Biochemist: The target is GrlR, a negative regulator of type III secretion, from Bradyrhizobium.

Target sequence: MVFREAASMLVNGKYAAWFRTPLGEGTGTIILRDGNVSGTDTVMAYSGSYRQDGDDFSAEIAVTRHSAGQLSVFGIDDVDIALTGKSTGLTASCRGRSKQPPGMAFDATIIRMAD

Starting nanobody, numbered sequentially like the target: QVQLQESGGGLVQAGGSLRLSCAASGSIISNYIMGWYRQAPGKEREFVAGITNVRLTHYADSVKGRFTISRDNDTVYLQMNSLKPEDTAVYYCAAFPGFTGGELTPRQYWGQGTQVTVSS

The two are predicted to dock like this:
């Protein structure tokens, strides 16, 4: 079986995530499963939901600190993010904004890892 | 359009090392995430490693500590140390949409692959 073609919905699985805000760039690991998102980076935990309609992807993500240490790319310990994007089955490119702090830009790319 | 060409594959004994290279040509891909995937016979193609233009890296758990991805202009490298027979696969270079390019629906690109065979 070769790779899935350029269409379509993201499959359940583990994804490498790269993301950016005006304060910096970071990377983490997320799991997508049946409309639910969970994941972490070195200091923050991610939880929320996503929806797909064809190659359109949208999500609402709550981000909270799980470890003391460096400031995250968000600059605060609790962030809610709404984002939209396009998917190809292996990857999604997303853009969004935080609700707190209001209007902070958030860009991300996720890429499926084997799992 | 971007074209990717892998090189550096071959036959090596377990415990040995190989360094794969991926040359990118065509359009500028500086804002793409570059990566390596591999596919063993009868298995799905799986992620090995990825790197951004600012050198943020991600590795599959099965290769952490043994493989190192790096990037130099339009060439991407995969240094593979402590090779095991289970690393035997065709290794593919890939380019995925980054987050700095301004496009929401960028295309992904794949090389033709290079064979790595690790004998026991």
């Amino acid at each position: 079986m070769v790779f899935r073609e350029a269409a379509s919905m993201l499959v359940n699985g583990k994804y490498a995530a790269w993301f950016r805000t005006p304060l910096g760039e970071g990377t983490g690991t997320i799991i997508l499963r049946d409309g639910n998102v969970s994941g972490t980076d070195t200091v923050m935990a991610y939880s929320g939901s996503y929806r797909q309609d064809g190659d359109d992807f949208s999500a609402e993500i709550a981000v909270t600190r799980h470890s003391a240490g460096q400031l995250s790319v968000f600059g605060i310990d609790d962030v809610d993010i709404a984002l939209t994007g396009k998917s190809t089955g292996l990857t999604a490119s997303c853009r969004g904004r935080s609700k707190q702090p209001p209007g902070m830009a958030f860009d991300a790319t996720i890429i499926r890892m084997a799992d | 359009q971007v074209q990717l060409q892998e090189s550096g594959g071959g036959l090596v004994q377990a415990g040995g090392s190989l360094r794969l290279s991926c040359a990118a040509s065509g359009s500028i891909i500086s804002n793409y995430i570059m990566g390596w995937y591999r596919q063993a016979p009868g298995k799905e193609r799986e992620f090995v490693a990825g790197i951004t233009n600012v050198r943020l890296t991600h590795y599959a758990d099965s290769v952490k500590g043994r493989f190192t991805i790096s990037r130099d202009n339009d060439t991407v490298y995969l240094q593979m140390n402590s090779l095991k027979p289970e690393d035997t696969a065709v290794y593919y270079c890939a380019a995925f949409p980054g987050f700095t390019g301004g496009e929401l629906t960028p295309r992904q690109y794949w090389g033709q692959g290079t064979q790595v065979t690790v004998s026991s």

Structural biologist: The structures and binding effects discussed here are all computed predictions, not measurements.

Biochemist: The first trial is H58V, in the nanobody's CDR2. What happens?

Structural biologist: It is predicted to impair binding severely. Histidine lies against target A16, W18, G28 and M113 and hydrogen-bonds to T27 and T29. Valine cannot make those side-chain bonds, but the variant has no reliable modelled complex, so the cause is uncertain.

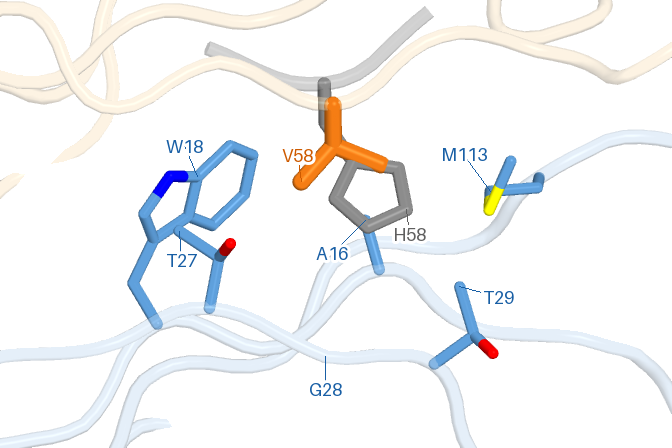
H58V near target W18, T27 and T29, with the old side chain gray, the new one orange and target residues blue. Throughout, dashed lines are the polar contacts of just the one model drawn; the description keeps to bonds found in a majority of the models.

Biochemist: What about F99T, in CDR3?

Structural biologist: This is expected to be a much weaker binder. Phenylalanine contacts target W18, F19, R20, E25 and D107, and its backbone hydrogen-bonds to R20. The threonine variant cannot be placed with confidence; presumably its small side chain cannot cover that surface.

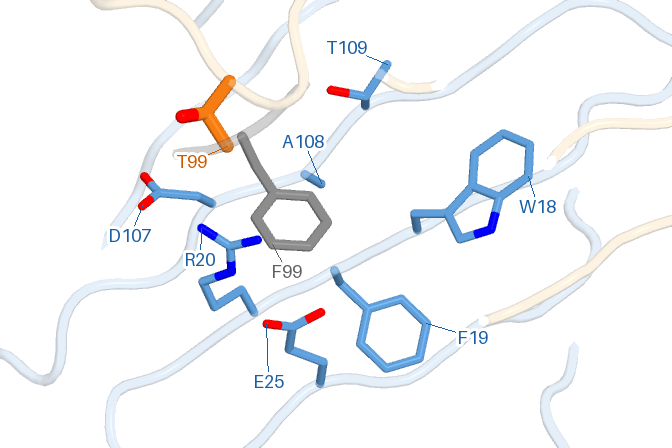
F99T near target W18, F19 and R20.

Biochemist: And L56G, in CDR2?

Structural biologist: Predicted binding is badly impaired. Leucine rests against target W18, E25 and G26, with a backbone hydrogen bond to W18. Glycine leaves no dependable structure, perhaps because it removes the nonpolar side chain and loosens the loop.

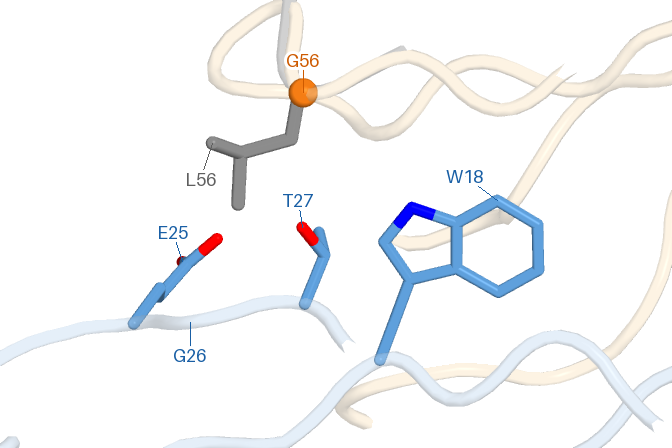
L56G near target W18, E25 and G26.

Biochemist: How does I33L, in CDR1, fare?

Structural biologist: It is expected to be a far weaker binder. Isoleucine meets target W18, T109 and I111, whereas the leucine variant has no trustworthy placement. Both are hydrophobic and similar in size, so the position of the branch may matter.

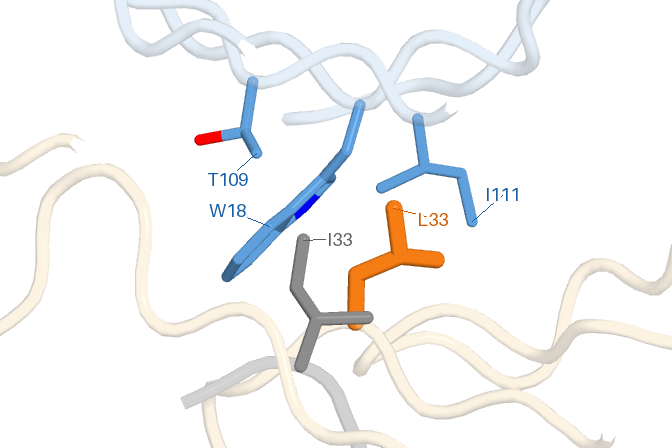
I33L near target W18, T109 and I111.

Biochemist: What does N53R do in CDR2?

Structural biologist: It is predicted to improve binding, and it enters the parent sequence. Neither asparagine nor arginine touches the target consistently at this stage, so the contacts do not explain the gain.

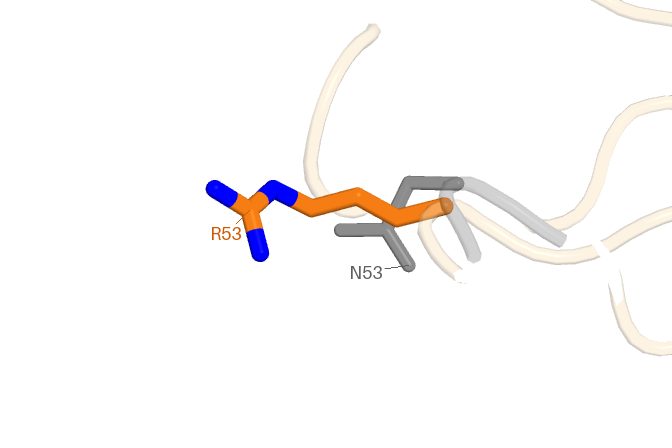
N53R, with no target residue close enough to be drawn.

Biochemist: With R53 present, what comes of H58V?

Structural biologist: Predicted binding is about unchanged, so histidine stays. Valine touches target A16, W18 and T27 but gives up the hydrogen bonds to T27 and T29. Elsewhere, nanobody T100 gains a hydrogen bond to target S93, while nanobody F99 loses target E25. Histidine's bonds seem dispensable in this background.

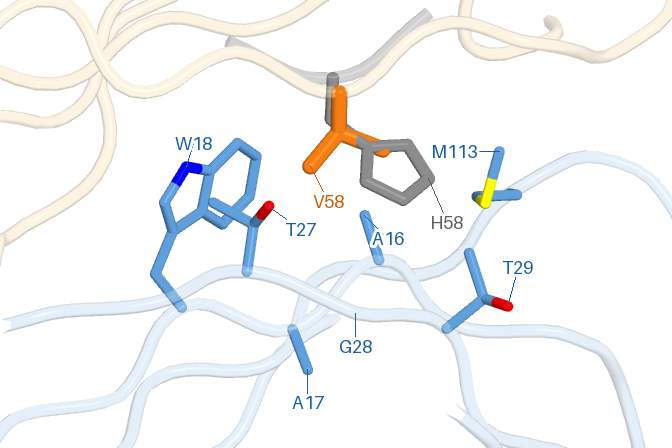
H58V near target A16, W18 and T27.

Biochemist: And F99N?

Structural biologist: That change is predicted to impair binding greatly. The ring's contacts with target W18, F19, R20, E25, D107 and A108 give way to an uncertain complex. As with threonine, a small polar residue appears to be a poor substitute for a broad aromatic face.

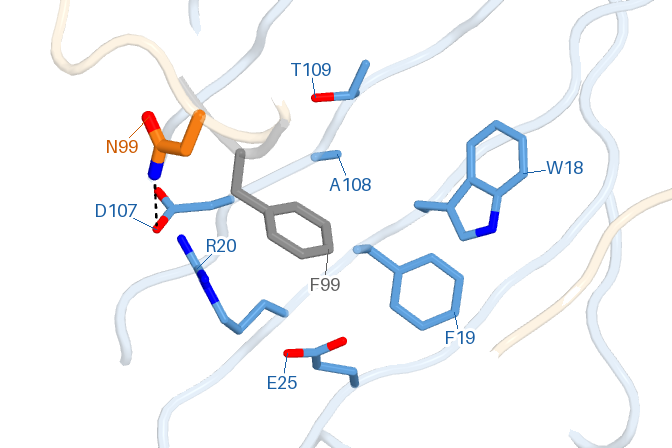
F99N near target W18, R20 and D107.

Biochemist: What happens with L56D?

Structural biologist: The variant is expected to be a much weaker binder. Aspartate touches target T27, losing leucine's contacts with W18, E25 and G26 and the backbone bond to W18. Nanobody Y37 also loses target I111, nanobody F47 loses target W18, and nanobody H58 loses its bond to target T27. A carboxylate probably suits this spot poorly, given target E25 nearby.

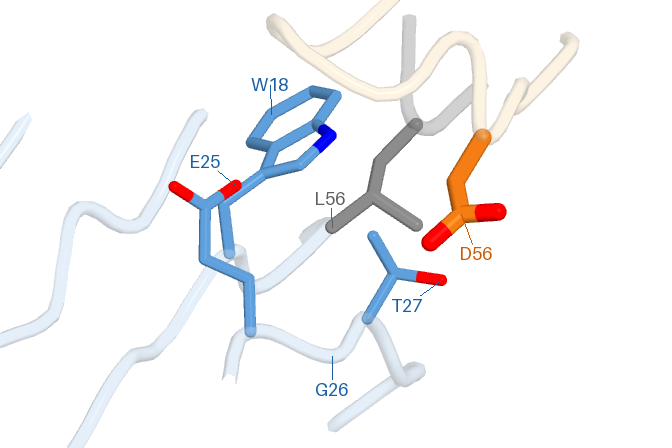
L56D near target W18, E25 and T27.

Biochemist: How about L104S, in CDR3?

Structural biologist: This is expected to be a stronger binder, and the parent sequence takes it on. Leucine has no consistent target contact in the parent, and serine only grazes target K86. However, nanobody T100 and the G102 backbone gain hydrogen bonds to target S93, and nanobody T105 gains one to target D55, although nanobody F99 loses target E25. The smaller polar residue may let the loop settle differently.

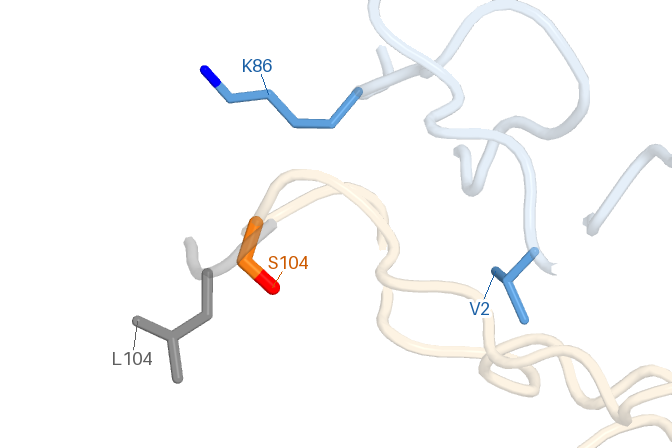
L104S near target V2 and K86.

Biochemist: What is the effect of T52N, in CDR2?

Structural biologist: It is predicted to improve binding and is carried forward. Asparagine keeps threonine's contact with target W18 and adds a hydrogen bond to E25, plausibly because its amide reaches farther. Nanobody T100 gains packing against target S93, while nanobody L56 loses packing against target W18 and nanobody G102 loses its bond to target S93.

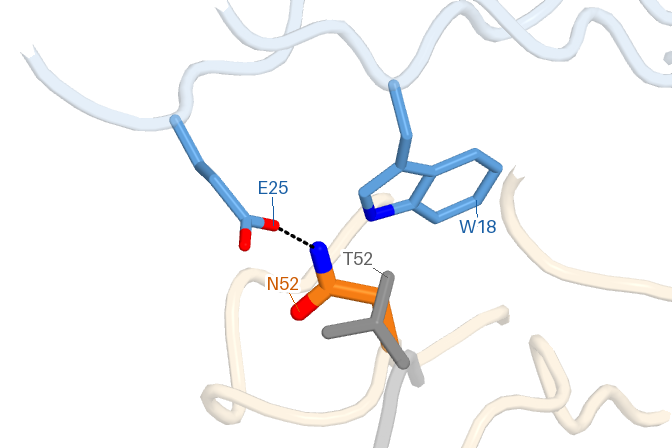
T52N near target W18 and E25.

Biochemist: And G98T, in CDR3?

Structural biologist: A weaker binder is expected, so glycine remains. Its backbone hydrogen-bonds to target T109, whereas threonine merely brushes S93 and T109. Nanobody P97 gains a backbone bond to target S93, but nanobody F99 leaves target W18, F19 and R20 for R95. The added side chain seems to reshape the loop and displace that ring.

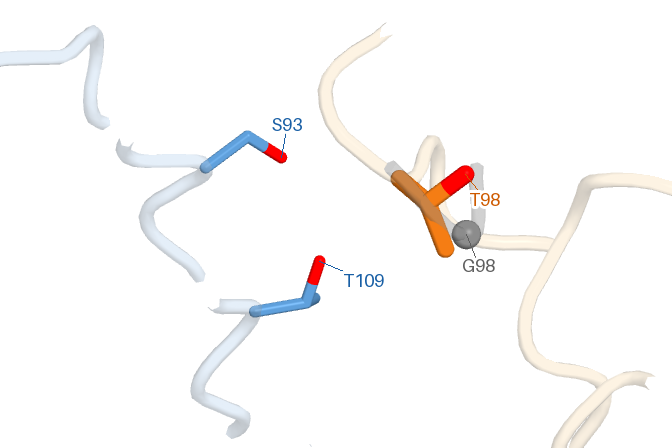
G98T near target S93 and T109.

Biochemist: What does L56E do?

Structural biologist: It is predicted to impair binding heavily. Glutamate retains the backbone bond to target W18 and contact with G26 and T27, but puts a negative charge beside E25. Nanobody T100 also loses packing against target S93, and nanobody P106 against target T91 and A92. Repulsion may contribute, though the glycine result suggests that leucine's nonpolar bulk matters too.

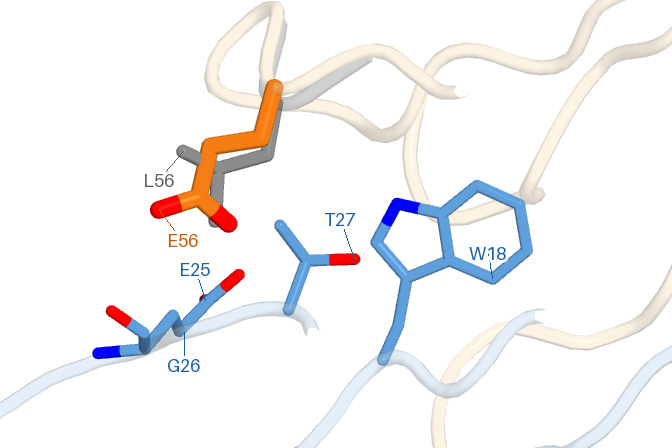
L56E near target W18, E25 and G26.

Biochemist: How does G102S, in CDR3, turn out?

Structural biologist: It is predicted to leave binding much the same, and is not kept. Glycine skims target T84, G85, K86, S93 and C94; serine contacts T84 and hydrogen-bonds to it. Nanobody G101 gains a backbone bond to target S93 as nanobody T100 loses packing there, so the effects may cancel.

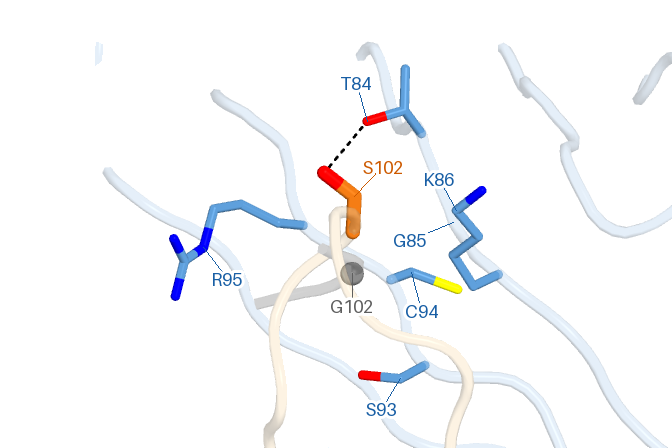
G102S near target T84, G85 and S93.

Biochemist: And its neighbor, with E103F?

Structural biologist: No real difference in binding is expected, so glutamate stays. It only grazes target K86, while phenylalanine lies against R95, and nanobody P97 gains a backbone bond to target T109. Aromatic rings can pair well with arginine, but these contacts bring no evident benefit.

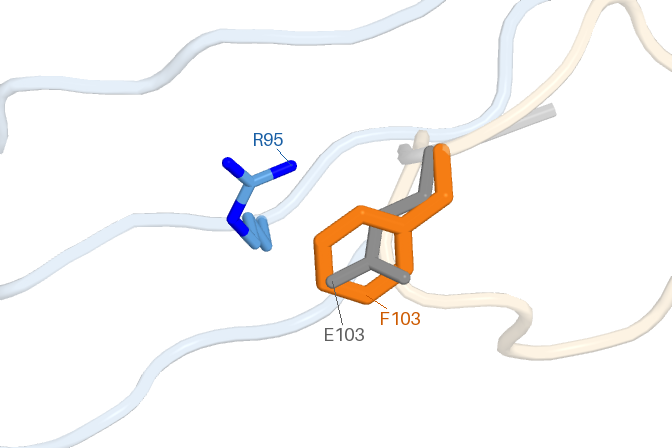
E103F near target R95.

Biochemist: The parent sequence now has N52, R53 and S104. What does H58V do there?

Structural biologist: Here it is predicted to improve binding, and it joins the parent sequence. Histidine now touches target A16, W18, G28 and T29 without its earlier hydrogen bonds. Valine contacts A16, W18, T27 and M113, and nanobody G98 gains a backbone bond to target S93. With no histidine bonds to lose, a compact nonpolar group may fit better, though that cannot explain why the earlier valine trials differ from each other.

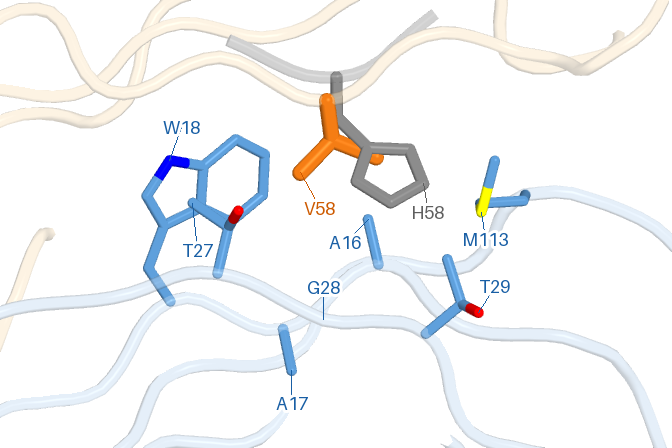
H58V near target A16, W18 and M113.

Biochemist: What about G102P?

Structural biologist: Predicted binding is essentially unchanged, and glycine is retained. Proline replaces light contacts around target T84 to K86 and S93 to R95 with firmer ones at G85 and R95. As with serine, nanobody G101 gains a backbone bond to target S93 while nanobody T100 loses packing there. The position seems tolerant.

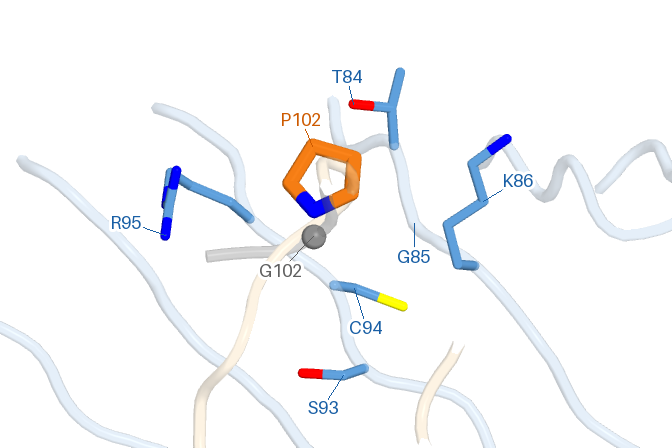
G102P near target G85 and R95.

Biochemist: Which design is best overall?

Structural biologist: The one carrying T52N, N53R, H58V and L104S. It has a confidently modelled interface and is expected to be a much stronger binder than the starting nanobody.

Final sequence: QVQLQESGGGLVQAGGSLRLSCAASGSIISNYIMGWYRQAPGKEREFVAGINRVRLTVYADSVKGRFTISRDNDTVYLQMNSLKPEDTAVYYCAAFPGFTGGESTPRQYWGQGTQVTVSS

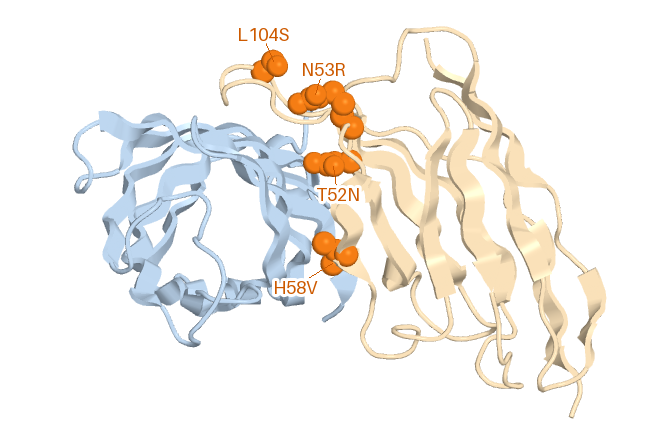
The whole final complex, with the target pale blue, the nanobody pale orange and side chains that differ from the start as orange spheres.

Biochemist: So what does this target want from a binder?

Structural biologist: The predictions favor nonpolar coverage of the strands around target W18: isoleucine at nanobody position 33, leucine at 56, an aromatic ring at 99 and, once the other changes are present, valine at 58. Nanobody Y37, F47 and F96 extend that coverage over target I111, M113 and T91, though no trial changes them.

Beside target E25, they favor a hydrogen-bond donor, nanobody N52. Nanobody R53 also forms a salt bridge with that glutamate in the final model, despite lying near target R20. In CDR3, they favor glycine at 98 and a small polar residue at 104, with nanobody G98 and T100 bonding to target S93. Positions 102 and 103 look more permissive.

The predictions argue against glycine or acidic residues at nanobody position 56, small polar residues at 99, threonine at 98 and even leucine at 33.